The target is 6-phospho-3-hexuloisomerase from Erysipelotrichaceae.

Target sequence: MNIKHFYRVVLDELHKAERSIDESAFSQLQTILRDSHHIYVTGKGRSGLVASTFANRLLHLGFSVSVLGEITSPHTSEQDSLIVISGSGKTETLIPIIKKAHKKDLKTVLITMNEKSEMSMFADLVIYIPGLSPKVLKKTEVQSIQPMGSLFEQTAFLFLDSFIIELMNELNIDENMMYLHHADLE

Starting minibinder sequence: SEEEREARKARVLGLLKMILRHFAERLRRAGASDAEVRRRVREFIMDLAERNPDLTADEIERAVNQ

Predicted complex (target, then binder):
């Protein structure tokens, strides 16, 4: 049984991934969230699960946010934003979504390991998260023994949770305030 | 620096404005009366002001209402 060994290997990969991340992109994300009347988040597969965890924490902080599988609402406005999580930046079901949001003047954010992708053409902000993907030809400094996009997904999850902690500290909102003021709302 | 402090204050007020507006909207969707919404929002503002020594309740309320 080598589970603890592989856990330490994953932690080492995450430590290396941290070095490639530009915090100024998260400052720009904060600005977009500040100006958003509603925040849509989306992704496919495990990246969609990461989007959902981020939406859940944003909701706890008091943001107006929902998870979007596809753009179906005629009620989106130019004061809304869309956050897309896609390791490849080429996920077929997500391309029409970010394209439509961009054409409707929503602020669009792409979280990806492929900064030069089809989706990046429609992103107002691209947040680079390193990882390995069979769909990305660019080789990063971060090597991984993990399958598919697992390192990207883990790194995105941890940085988005870290961003939530940064927001909590900046706003001086702790867990008790989150429960006190929003626990019975939905 | 003073410039950094004022920039942070502006960022925080902008974020609090959006959070408090959405809080009020969610209370209304849940069926809260106008009086209950005002009471709950004021309580949240007072908590925020108590924990943020660089902000006053008046500054937060002004940001929400602009």
């Amino acid at each position: 049984m080598n589970i603890k060994h592989f856990y330490r290997v994953v932690l080492d990969e995450l430590h290396k991934a941290e070095r490639s991340i530009d915090e100024s992109a998260f400052s720009q994300l904060q600005t977009i969230l500040r100006d958003s009347h509603h925040i849509y988040v989306t992704g496919k597969g495990r990246s969609g699960l990461v989007a959902s965890t981020f939406a859940n924490r944003l909701l706890h902080l008091g943001f107006s946010v929902s998870v979007l599988g596809e753009i179906t609402s005629p009620h989106t406005s130019e004061q809304d934003s869309l956050i897309v999580i896609s390791g490849s930046g080429k996920t077929e079901t997500l391309i029409p979504i970010i394209k439509k949001a961009h054409k409707k003047d929503l602020k669009t954010v792409l979280i990806t390991m492929n900064e030069k992708s089809e989706m990046s053409m429609f992103a107002d902000l691209v947040i680079y998260i390193p990882g390995l993907s069979p769909k990305v030809l660019k080789k990063t400094e971060v090597q991984s023994i993990q399958p598919m996009g697992s390192l990207f997904e883990q790194t995105a999850f941890l940085f988005l949770d870290s961003f939530i902690i940064e927001l909590m500290n900046e706003l001086n909102i702790d867990e008790n305030m989150m429960y006190l003021h929003h626990a019975d709302l939905e | 620096s003073e410039e950094e402090r004022e920039a942070r204050k502006a960022r925080v007020l902008g974020l609090l404005k959006m959070i408090l507006r959405h809080f009020a909207e969610r209370l209304r969707r849940a069926g809260a009366s106008d009086a209950e919404v005002r009471r709950r929002v004021r309580e949240f503002i007072m908590d925020l002001a108590e924990r943020n020594p660089d902000l006053t309740a008046d500054e937060i309320e002004r940001a929400v209402n602009q």

All structures and binding outcomes here are computed predictions, not experimental measurements.

## Trial 1: position 61

Would swapping E to Q at position 61 let the binder outcompete the starting design for the target?

Result: Plausibly not; the two are predicted to be evenly matched. This position, in the binder's third helix, makes no lasting contact with the target as either glutamate or glutamine, which probably explains why its charge matters little. Binder R11 picks up a contact with target Q30, to no evident benefit. The starting design remains the running best.

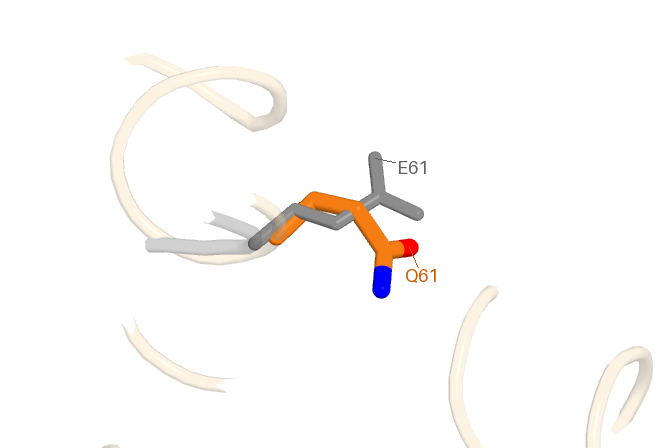
E to Q at binder position 61, with the old side chain gray and the new one orange; target residues, blue in close-ups, are too distant to appear here. Only one of the repeated predictions is pictured each time, with dashes for its possible hydrogen bonds; the text goes by what most predictions agree on, which may be fewer bonds.

## Trial 2: position 14

Is G to P at position 14 a gain, a loss or neutral for binding?

Result: Neutral, by prediction. G14, in the binder's first helix, only grazes target R34, whereas the proline ring rests against it. Proline can also strain a helix, so a small cost may cancel a small benefit. The swap is not kept.

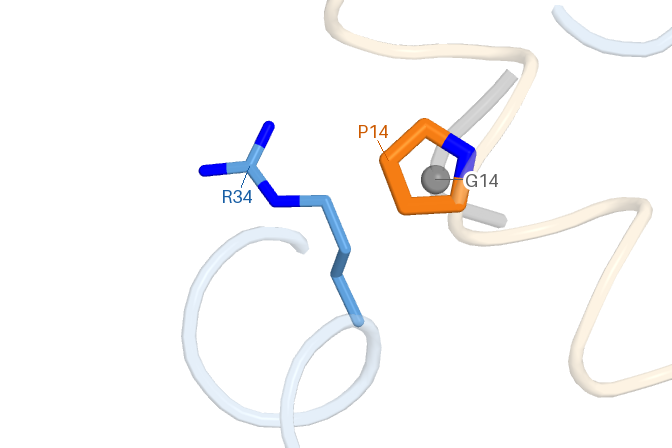
G to P at binder position 14, beside target R34.

## Trial 3: position 22

What's the verdict on H to N at position 22?

Result: Favourable: predicted binding improves. In the first helix, binder H22 lies against target H37 and S64 and hydrogen-bonds to the H37 backbone. Asparagine bonds to the backbone of target G62 instead, while binder M18 shifts from target H37 to F63. The smaller amide may be better placed to pair with the backbone of this target loop. The variant with N22 becomes the running best.

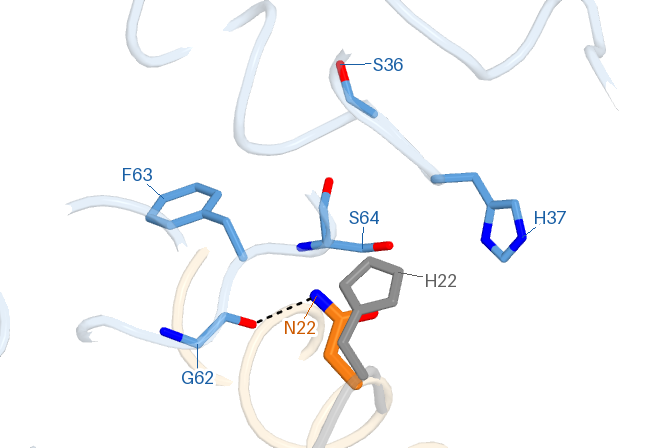
H to N at binder position 22, with target S36, H37, G62, F63 and S64.

## Trial 4: position 35

Where does A to G at position 35 leave the binder relative to the running best?

Result: Level with it in predicted binding. Neither residue has a steady target contact from this spot in the second helix, so removing the methyl group seems to take nothing from the interface. The binder keeps A35.

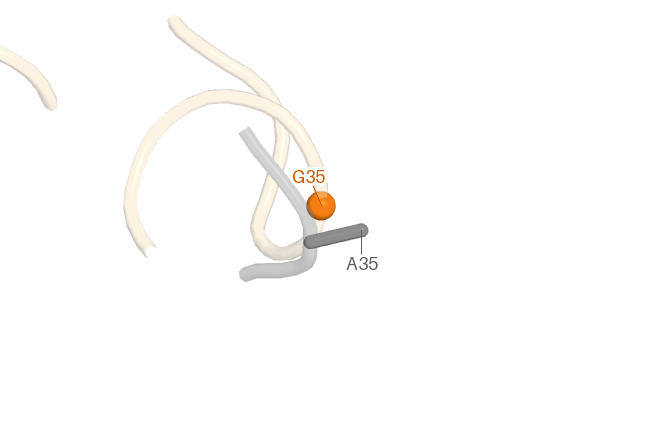
A to G at binder position 35, with no target residue near enough to show.

## Trial 5: position 44

Would the variant with F to V at position 44 outcompete the running best?

Result: No, it is predicted to lose. From the second helix, the ring of binder F44 lies against target M177, H181 and H182. Valine hardly reaches M177 and H181, and binder F23 also loses its contact with target H182. The short branched side chain probably leaves this face of the target helix poorly covered. F44 stays.

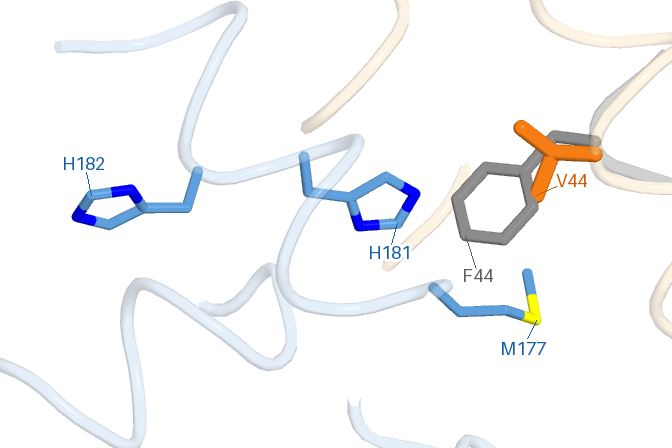
F to V at binder position 44, with target M177, H181 and H182.

## Trial 6: position 47

Does D to E at position 47 count as a gain, a loss or neutral?

Result: Neutral for computed binding. Binder D47, in the second helix, hydrogen-bonds to target H181. The longer glutamate preserves that bond and also touches target M177. Either acid appears able to serve the histidine, with no clear reward for the extra reach. The running best retains D47.

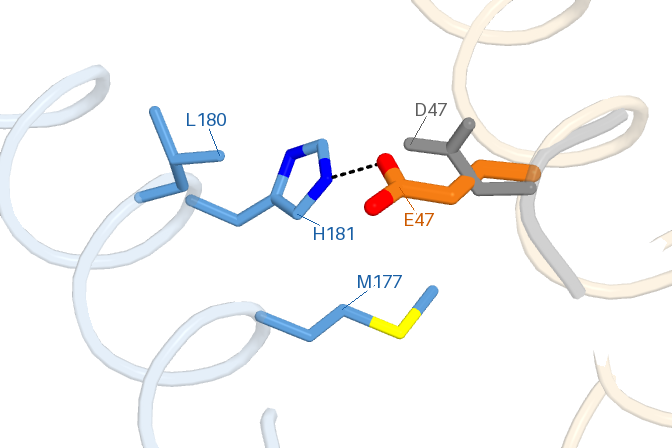
D to E at binder position 47, with target M177, L180 and H181.

## Trial 7: position 51

What's the verdict on R to N at position 51?

Result: Neutral. Predicted binding is essentially unchanged. Binder R51, in the second helix, forms a salt bridge with target D174, leans on M177 and hydrogen-bonds through its own backbone to N172. Asparagine retains only the M177 contact, and binder N52 loses its bond to the backbone of target L171. These polar links may add little because water competes for them, though the contacts alone do not explain the tie. R51 stays.

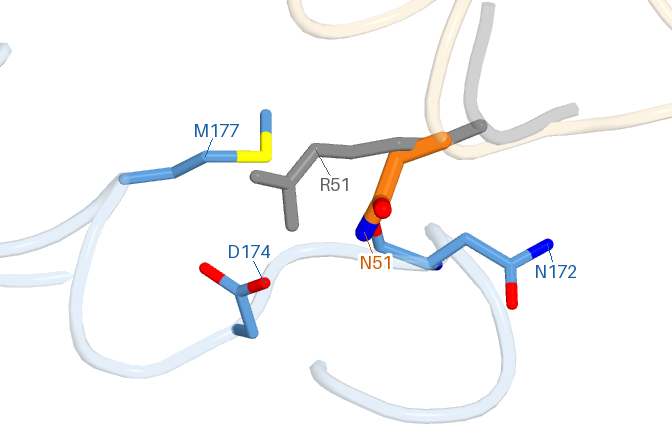
R to N at binder position 51, with target N172, D174 and M177.

## Trial 8: position 48

Where does the variant with L to V at position 48 stand against the running best?

Result: About level in modelled binding. Binder L48, in the second helix, nestles against target I173 and M177, while valine only brushes M177. Target N172 loses its hydrogen bond and contact with binder N52 but gains contact with binder R51. This patch seems to tolerate a smaller hydrophobic residue, but the swap is not carried forward.

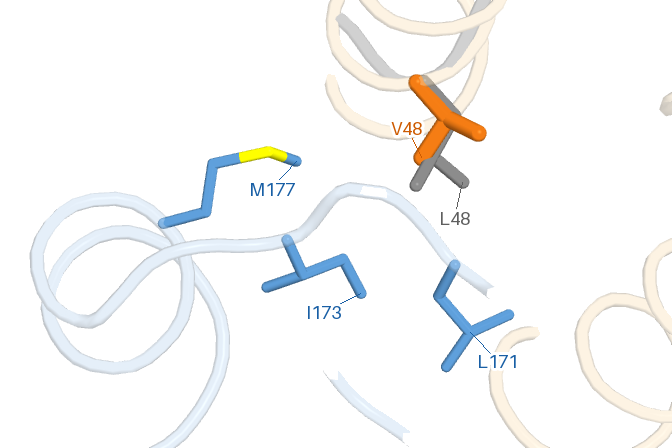
L to V at binder position 48, with target L171, I173 and M177.

## Trial 9: position 19

Would I to F at position 19 let the binder outcompete the running best?

Result: No, it is expected to lose. Binder I19, in the first helix, sits against target G62. Phenylalanine keeps that contact and spreads to target L61, F63, L171 and I173. Touching more of the target need not mean fitting it better: glycine lets a partner come close to the backbone, and a rigid ring may suit that space less well than isoleucine. I19 stays.

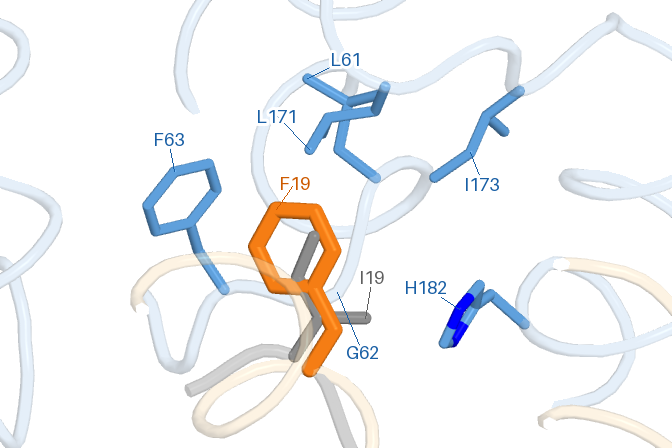
I to F at binder position 19, with target L61, G62, F63, L171, I173 and H182.

## Trial 10: position 19

Is I to V at position 19 a gain, a loss or neutral?

Result: A loss in predicted binding. Valine branches like isoleucine but is a carbon shorter, and it trades the firm contact with target G62 for glancing ones with L61, G62 and L171. Together with the phenylalanine result, this suggests a site that needs a closely matched shape. The binder keeps I19.

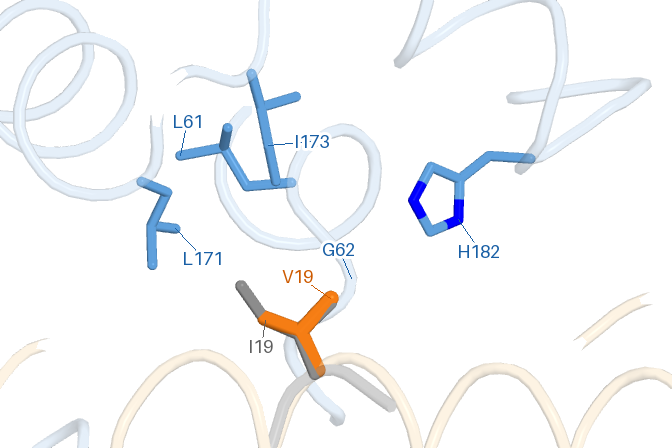
I to V at binder position 19, with target L61, G62, L171, I173 and H182.

## Trial 11: position 15

What's the verdict on L to E at position 15?

Result: Unfavourable, with far weaker predicted binding. Binder L15, in the first helix, is tucked among target Q30, R34, F63 and L171. Glutamate still touches Q30, R34 and L171 and even hydrogen-bonds to Q30, but it loses F63 and brings its negative charge close to target E170. Repulsion, plus the cost of drawing a charge out of water into a partly oily site, probably outweighs the new bond. L15 stays.

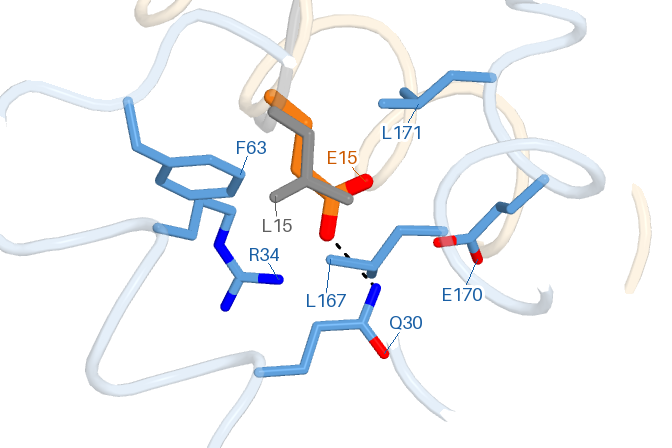
L to E at binder position 15, with target Q30, R34, F63, L167, E170 and L171.

## Trial 12: position 44

Where does F to W at position 44 put the binder relative to the running best?

Result: Behind it in predicted binding. Tryptophan keeps the contacts with target M177 and H181 but not H182. Binder F23 parts from target H182 and L185, and binder D47 loses its hydrogen bond to target H181. A new salt bridge from binder R40 to target D184 does not make up the difference. The larger ring may unsettle its neighbours, where valine seemed too small. F44 is retained.

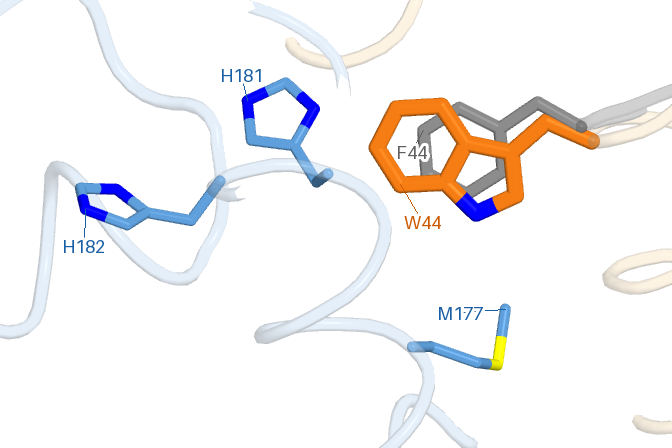
F to W at binder position 44, with target M177, H181 and H182.

## Trial 13: position 18

Would the variant with M to P at position 18 outcompete the running best?

Result: Yes, the prediction is that it would. In the first helix, binder M18 touches target F63, whereas proline rests on target R34. Binder I19 now meets target F63, binder N22 adds a hydrogen bond to that residue's backbone, and binder R40 forms a salt bridge with target D184. Binder F23 and N52 lose contact with target H182 and N172, respectively. Proline usually disrupts helices, but here it may reseat the helix against the target loop. P18 joins N22 in the running best.

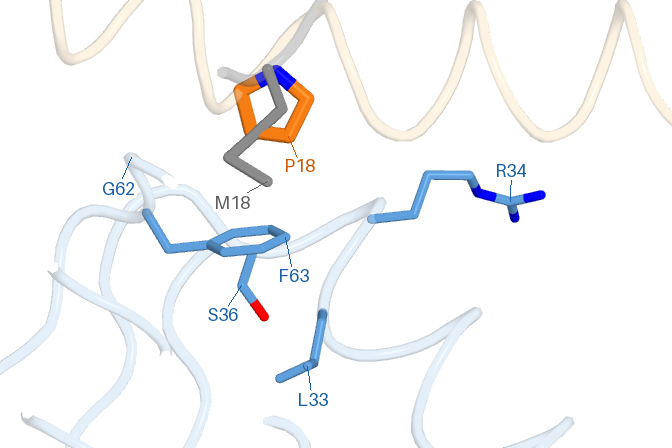
M to P at binder position 18, with target L33, R34, S36, G62 and F63.

## Trial 14: position 19

Should I to L at position 19 be labelled a gain, a loss or neutral?

Result: A loss in computed binding. Leucine touches target G62 and F63 just as isoleucine does, but binder N22 loses its bond to the target F63 backbone and its contact with S64. The two side chains are the same size, so branching appears to matter too, perhaps by setting how N22 meets the loop. I19 stays.

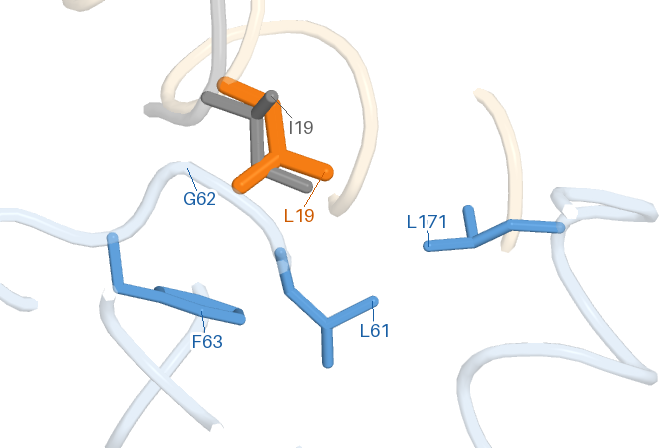
I to L at binder position 19, with target L61, G62, F63 and L171.

## Trial 15: position 44

What's the verdict on F to D at position 44?

Result: Unfavourable, with weaker binding predicted. In the running best, binder F44 covers target M177 and H181. Aspartate only skims H181, and binder V12 also loses contact with target E170. A short, charged side chain is probably a poor substitute for the ring's broad nonpolar face. The swap is dropped.

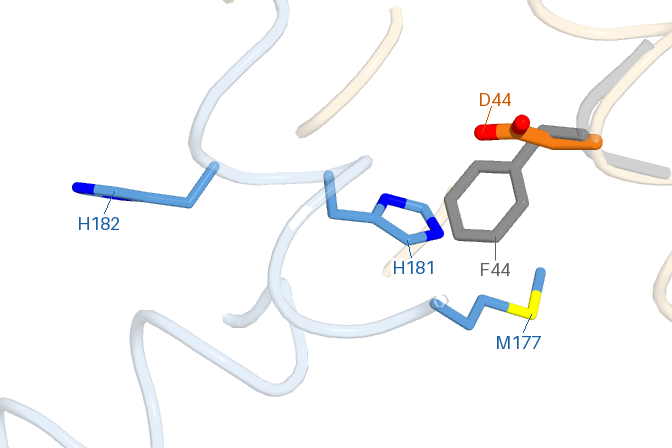
F to D at binder position 44, with target M177, H181 and H182.

## What does this target want from a binder?

The best design overall carries H to N at position 22 and M to P at position 18. It is predicted to bind far better than the starting design, with a confidently modelled interface.

Final sequence: SEEEREARKARVLGLLKPILRNFAERLRRAGASDAEVRRRVREFIMDLAERNPDLTADEIERAVNQ

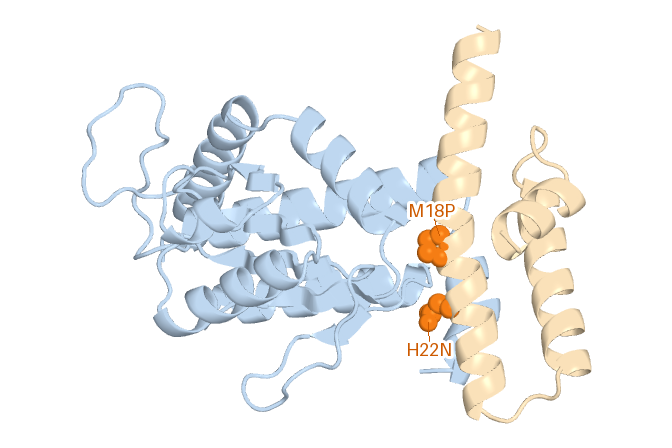
The final complex, with the target pale blue, the binder pale orange and the side chains that differ from the start as orange spheres.

On the binder's first helix, the predictions favour leucine at 15 against target Q30, R34 and L171, isoleucine at 19 against target G62 and F63, and asparagine at 22 to hydrogen-bond with that loop's backbone. Proline is preferred to methionine at 18, although it is tested only alongside N22, and proline at 14 brings no gain. On the second helix, they favour phenylalanine at 44 over target M177 and H181.

Binder positions 47, 48 and 51 touch the target but tolerate the swaps tried, as do 35 and 61, which have no steady contact with it. The predictions weigh most heavily against a negative charge at binder position 15, near target E170. They also discourage a larger, smaller or differently branched side chain at 19, and a smaller, bulkier or acidic one at 44. At both positions, a matching shape appears to count for more than hydrophobicity alone.